User: The target is a helix-turn-helix domain containing protein from an uncultured Caudovirales phage.

Target sequence: MSSRTIRTSGFCPSDMKSNDILKQLWAIKSRAAEPVPKGYKSREDWAKEWGIHLSTARMWLMEMERAGKMKSVRLRFFDGRRIQMKYFYG

Starting nanobody: QVQLQESGGGLVQAGGSLRLSCAASGNVSSIDGYGWYRQAPGKEREFVAGIINGVTNYADSVKGRFTISRDNAKNTVYLQMNSLKPEDTAVYYCAALLDETMSLYWGQGTQVTVSS

Predicted structure:
């Protein structure tokens, strides 16, 4: 039964198992990503949807969040190479 | 349901001015902000000006010449276009940012033609 929680664990290096430990850590890191909530998009995706530059989208999102019309979340996001913290708006 | 009606377009000489209006009706309480976009023949629609919570934004190509403003009592947004150039020739569209979908609802457009 797969866990709903992704955990990071410490390293346990050894002679012939160090490659396996690195593979395990990679799998843990990629599973540490958080799913983007329904209806939430990145700033870049909102800019594309609204047909505006990123700087304008940042201003629009900020004003709508200030007015309580949108919310932001900061998530662990896997960009295909590593986990990074990224804001999503919805 | 929201409805947008643009007006004020027409033919004007280079260096002249026009004022576009966009009257919103229907469920206007669902509108979070307004934008003006334009589309010249053979080109993609592009952002011109927007207003959300009194904060305005402009495309670089129109900054200093165009002014967006809003009359909340009339549910109307305006685009004052000064120092018009032939490259400003386009169909101008009003857009409303809807709070339910966070998407743009589009008006039908009004033609602006700037002759040299």

Expert: Every structure and outcome described here is predicted rather than measured.

User: What does D32L do in the binder's CDR1?

Expert: It is expected to help greatly, and this mutant becomes the parent. Aspartate forms a salt bridge with target K69, which leucine gives up while still resting against target M64 and K69. A nonpolar side chain probably suits the methionine and the lysine's hydrocarbon stem better.

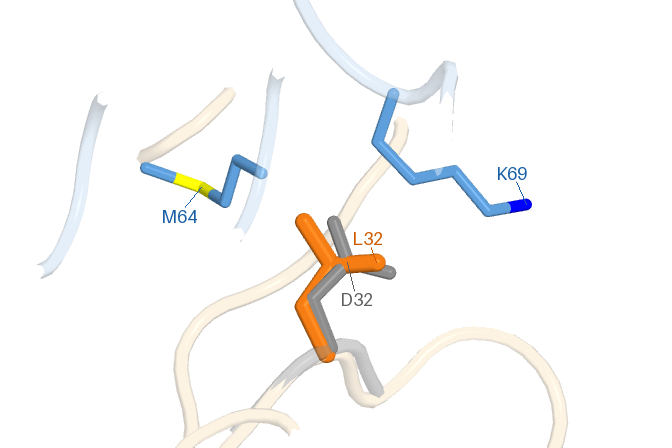
D32L beside target M64 and K69, with the old side chain gray, the new one orange and target residues blue. Only one of the repeated predictions is pictured each time, with dashes for its possible hydrogen bonds; the description keeps to bonds found in a majority of the models.

User: What about L32F/N57G/L97W?

Expert: Predicted affinity is much lower, so the parent stays. F32 reaches target A67, but glycine loses the hydrogen bond from binder N57 to target W60, and W97 no longer meets target M64. Either loss could matter, though the replacements cannot be judged separately.

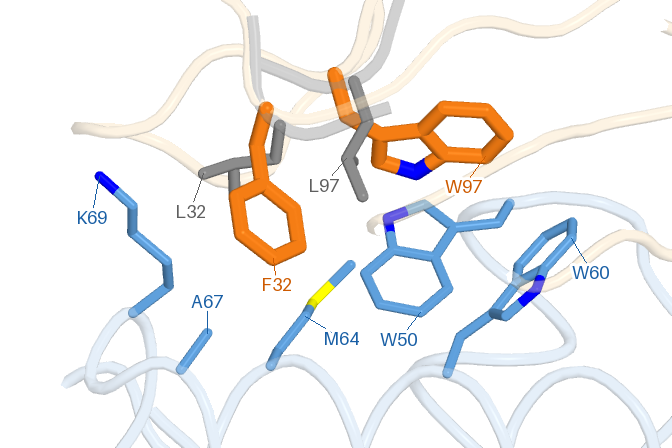
L97W and L32F with target W50, W60, M64, A67 and K69.

User: And V55I, in CDR2?

Expert: The modelled interaction is essentially unchanged, and the replacement is not kept. Both side chains lie against target E63, so the extra carbon seems to add little.

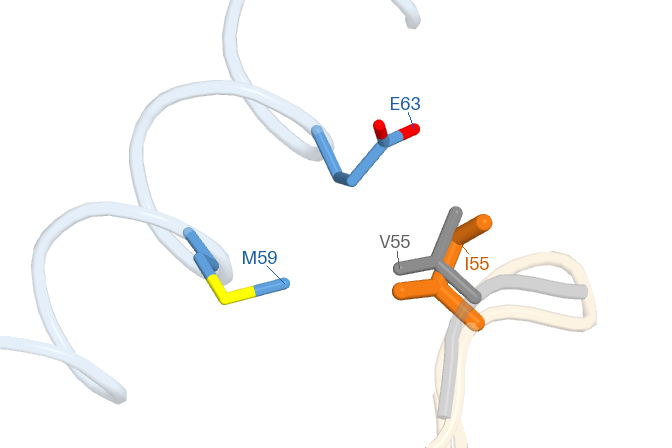
V55I near target M59 and E63.

User: How does N57Y/L97V fare?

Expert: It is computed to be highly unfavorable. Tyrosine lies across target T56, M59 and W60 but lacks asparagine's hydrogen bond. In CDR3, the shorter valine only grazes target W50, W60 and M64, which leucine covers. Both changes plausibly contribute.

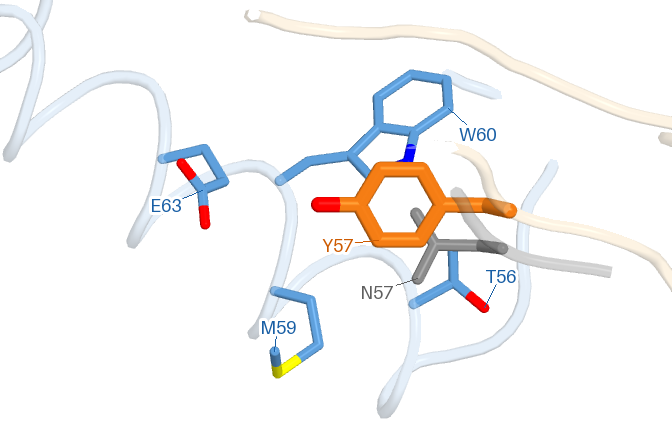
N57Y with target T56, M59, W60 and E63.

User: What happens with G50V/N53H/N57F?

Expert: The modelled interaction gets much weaker. These CDR2 replacements all add contact: V50 with target W60, H53 with target A67 and K69, and F57 with target M59 and E63. However, phenylalanine cannot keep the hydrogen bond to W60, and valine may crowd that ring.

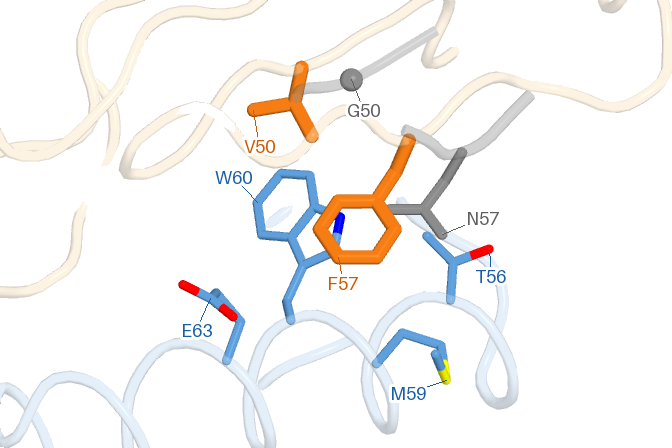
N57F and G50V with target T56, M59, W60 and E63.

User: And L97P/L104V, in CDR3?

Expert: This pair is expected to hurt badly. In the parent, both leucines lean on target W50, and L97 also meets target W60 and M64. The mutant cannot be placed reliably on the target, so lost hydrophobic cover or a loop distorted by proline are only possible explanations.

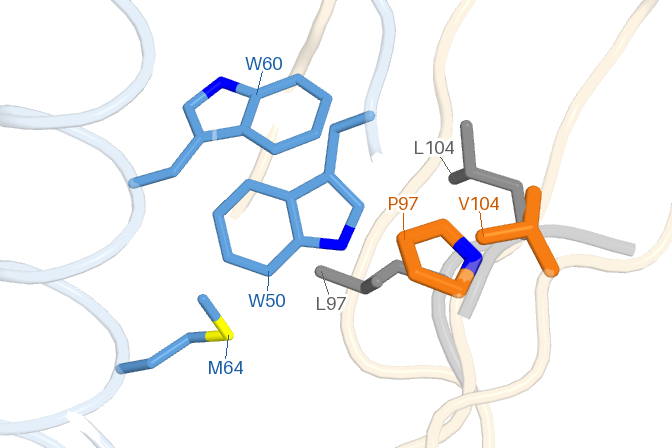
L97P/L104V laid onto the parent's pose, with target W50, W60 and M64.

User: What does G50S do alone?

Expert: Predicted affinity is far lower. Binder G50 only brushes target W60, and the serine mutant has no dependable binding arrangement to inspect. Since glycine has no side chain, it may be leaving room that the tryptophan needs, which would also fit the valine mutant.

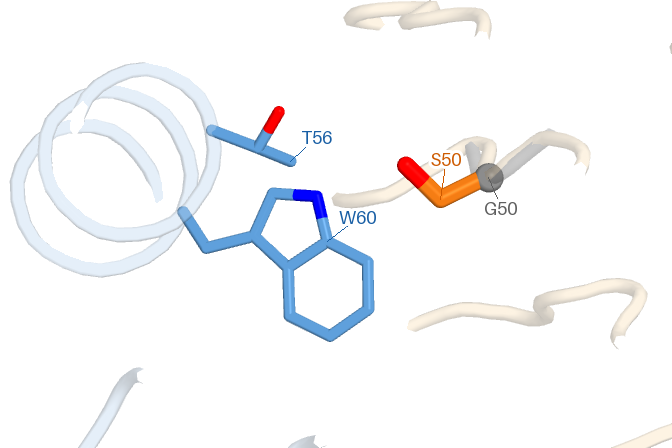
G50S laid onto the parent's pose, with target T56 and W60.

User: How about N53V/V55N/L97I?

Expert: It is computed to be about neutral, and the parent stays. V53 meets target A67, N55 hydrogen-bonds to target E63, and I97 preserves leucine's contacts with target W50, W60 and M64. Isoleucine seems an adequate stand-in, while the added contacts bring no net gain.

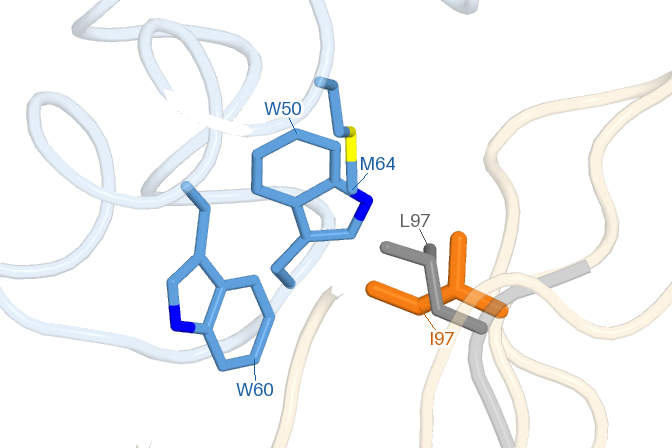
L97I against target W50, W60 and M64.

User: What comes of I52L/D99Q?

Expert: The modelled interaction gets stronger, making this the new parent. Binder I52 contacts target W60, whereas leucine, branching farther from the backbone, also reaches E63 and M64 on the same helix. In CDR3, glutamine trades a salt bridge with target K69 for a hydrogen bond. The broader packing may explain the gain, but neither replacement is isolated.

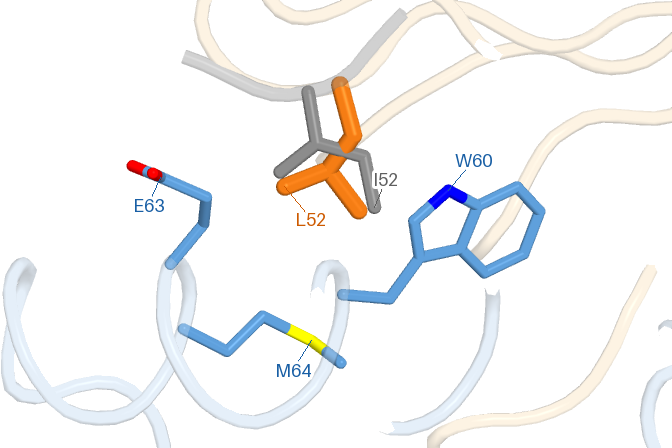
I52L with target W60, E63 and M64.

User: And N57L by itself?

Expert: It is expected to hurt severely. Asparagine sits against target T56 and hydrogen-bonds to target W60. The mutant's placement is too uncertain to describe, but leucine is similar in size and nonpolar, which points to the hydrogen bond as the important feature.

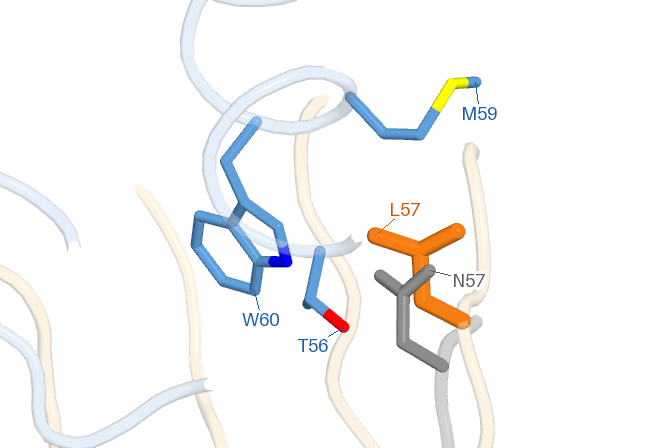
N57L near target T56, M59 and W60.

User: What about G50P/M102I?

Expert: Predicted affinity drops sharply. Proline presses on target I52 and W60, and that tryptophan loses both its contact with binder F47 and its hydrogen bond with binder N57. In CDR3, isoleucine gains packing with target W50 but gives up methionine's reach to target M64 and K69. Either disturbance could be responsible.

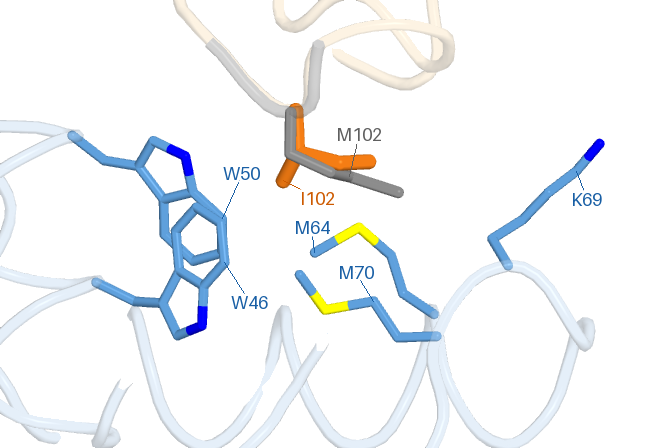
M102I with target W46, W50, M64, K69 and M70.

User: How does V55T/L97M/S103A compare?

Expert: It is computed to be unfavorable. Threonine largely loses valine's contact with target E63, methionine adds one with target W60, and position 103 stays marginal near target E49. Binder L32 also slips off target M64, and binder L52 off E63, so looser packing along that helix may be the cost.

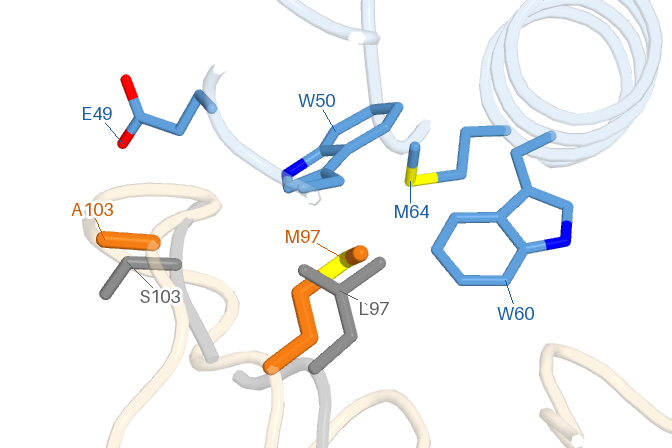
L97M and S103A with target E49, W50, W60 and M64.

User: And N53S/V55I/M102F?

Expert: Predicted affinity is higher, and all three replacements pass into the parent. F102 retains methionine's contacts with target W46, M64, K69 and M70 and the backbone hydrogen bond to target W50, while adding target G90. Serine settles against target E63, where position 55 remains. V55I is neutral alone in an earlier parent, so the gain more likely comes from the ring filling this largely hydrophobic site, from serine, or from both.

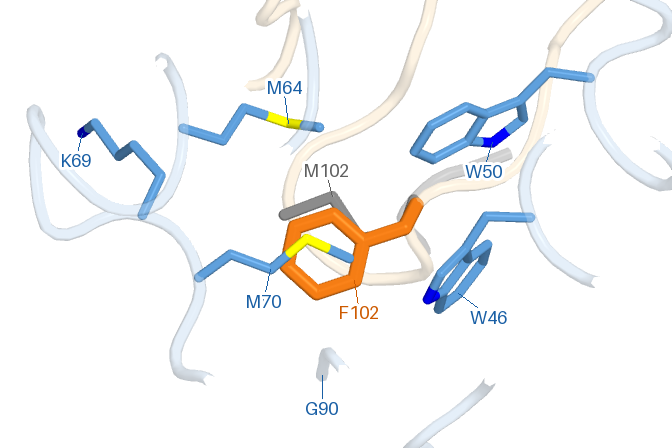
M102F among target W46, W50, M64, K69, M70 and G90.

User: What does L32N/S53G/G54R do?

Expert: It is expected to make little difference and is not adopted. Unlike glycine, R54 engages target E63, through a salt bridge and a backbone hydrogen bond, but it also approaches the positive charge of target R66. G53 mostly lets go of E63, position 32 shifts from target K69 to M64, and binder Q99 loses its bond to K69. Gains and losses may cancel.

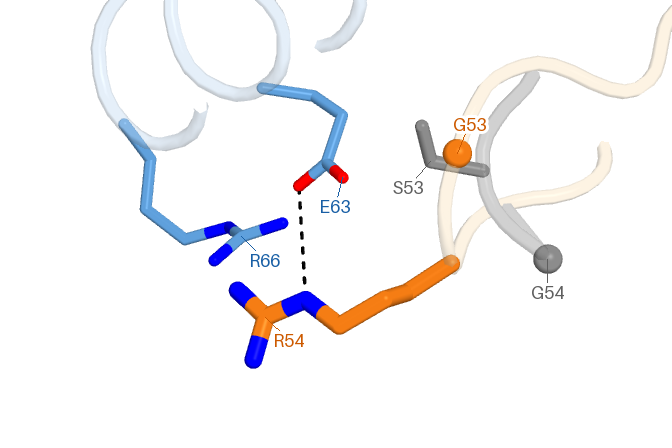
G54R and S53G beside target E63 and R66.

User: How about L52I/S53N/N57S?

Expert: Predicted affinity holds about level, so the parent stays. Isoleucine retreats to target W60 alone, while N53 gains a hydrogen bond to target E63. Serine preserves the bond from position 57 to W60, supporting the idea that a small polar side chain belongs there.

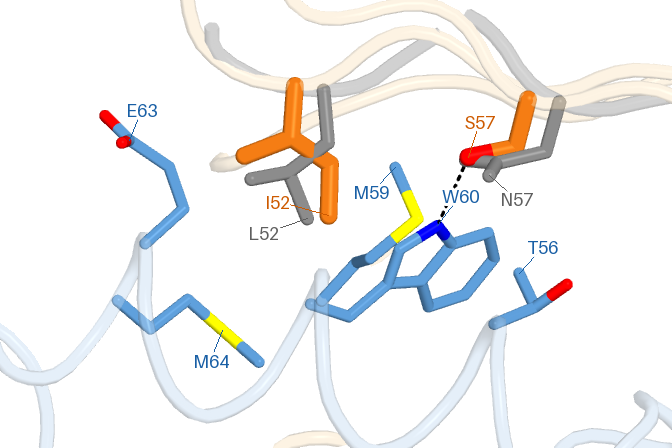
L52I and N57S with target T56, M59, W60, E63 and M64.

User: And L52Y/N57L?

Expert: The modelled interaction gets far weaker. Tyrosine keeps the contacts with target W60, E63 and M64. L57 rests on target T56, M59 and W60 without the hydrogen bond, and binder F47 loses touch with W60. N57L alone is already computed to be very unfavorable, so tyrosine's own effect is unclear.

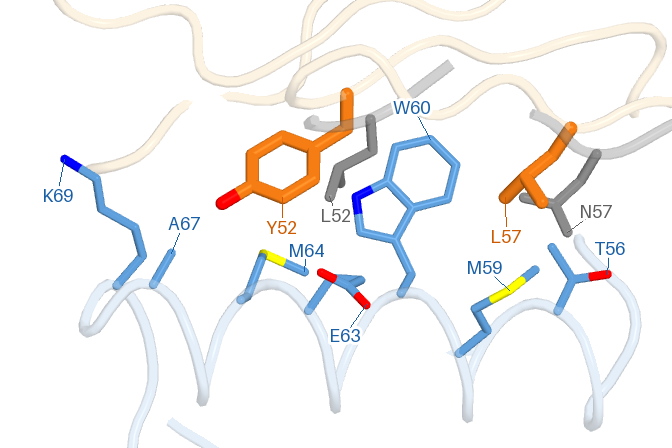
L52Y/N57L with target residues including T56, M59, W60, E63 and M64.

User: Which design comes out best overall?

Expert: The one carrying D32L/I52L/N53S/V55I/D99Q/M102F. Its predicted affinity is much higher than the starting nanobody's, and its interface is modelled with confidence.

Final sequence: QVQLQESGGGLVQAGGSLRLSCAASGNVSSILGYGWYRQAPGKEREFVAGILSGITNYADSVKGRFTISRDNAKNTVYLQMNSLKPEDTAVYYCAALLQETFSLYWGQGTQVTVSS

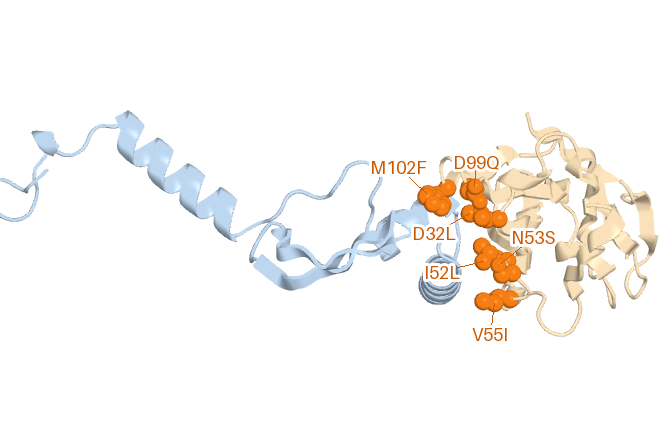
The final complex, with the target pale blue, the binder pale orange and side chains that differ from the start as orange spheres.

User: What does this target want from a binder?

Expert: The predictions favor hydrophobic cover for the target's helical W46, W50, W60 and M64, supplied by binder F47, L52, L97, F102 and L104. Leucine at 52 and phenylalanine at 102 belong to favorable combinations, and 97 appears to suit leucine or isoleucine, though none of these is tested alone. Beside target K69, leucine at binder 32 is clearly preferred to aspartate, and glutamine serves at 99, so neither starting salt bridge looks necessary.

They also favor a small polar residue at binder 57, asparagine or serine, that hydrogen-bonds to target W60. Binder Y37 and the backbone at 102 supply further hydrogen bonds to target W50. Binder positions 53 to 55, near target E63, are more permissive.

The predictions argue against replacing binder G50, even with serine, and against glycine, leucine or aromatic residues at 57. Tryptophan, valine, proline and methionine at 97 also warrant caution, since each appears only in an unfavorable combination. Extra contact elsewhere is not expected to make up for losing the hydrogen bond to target W60.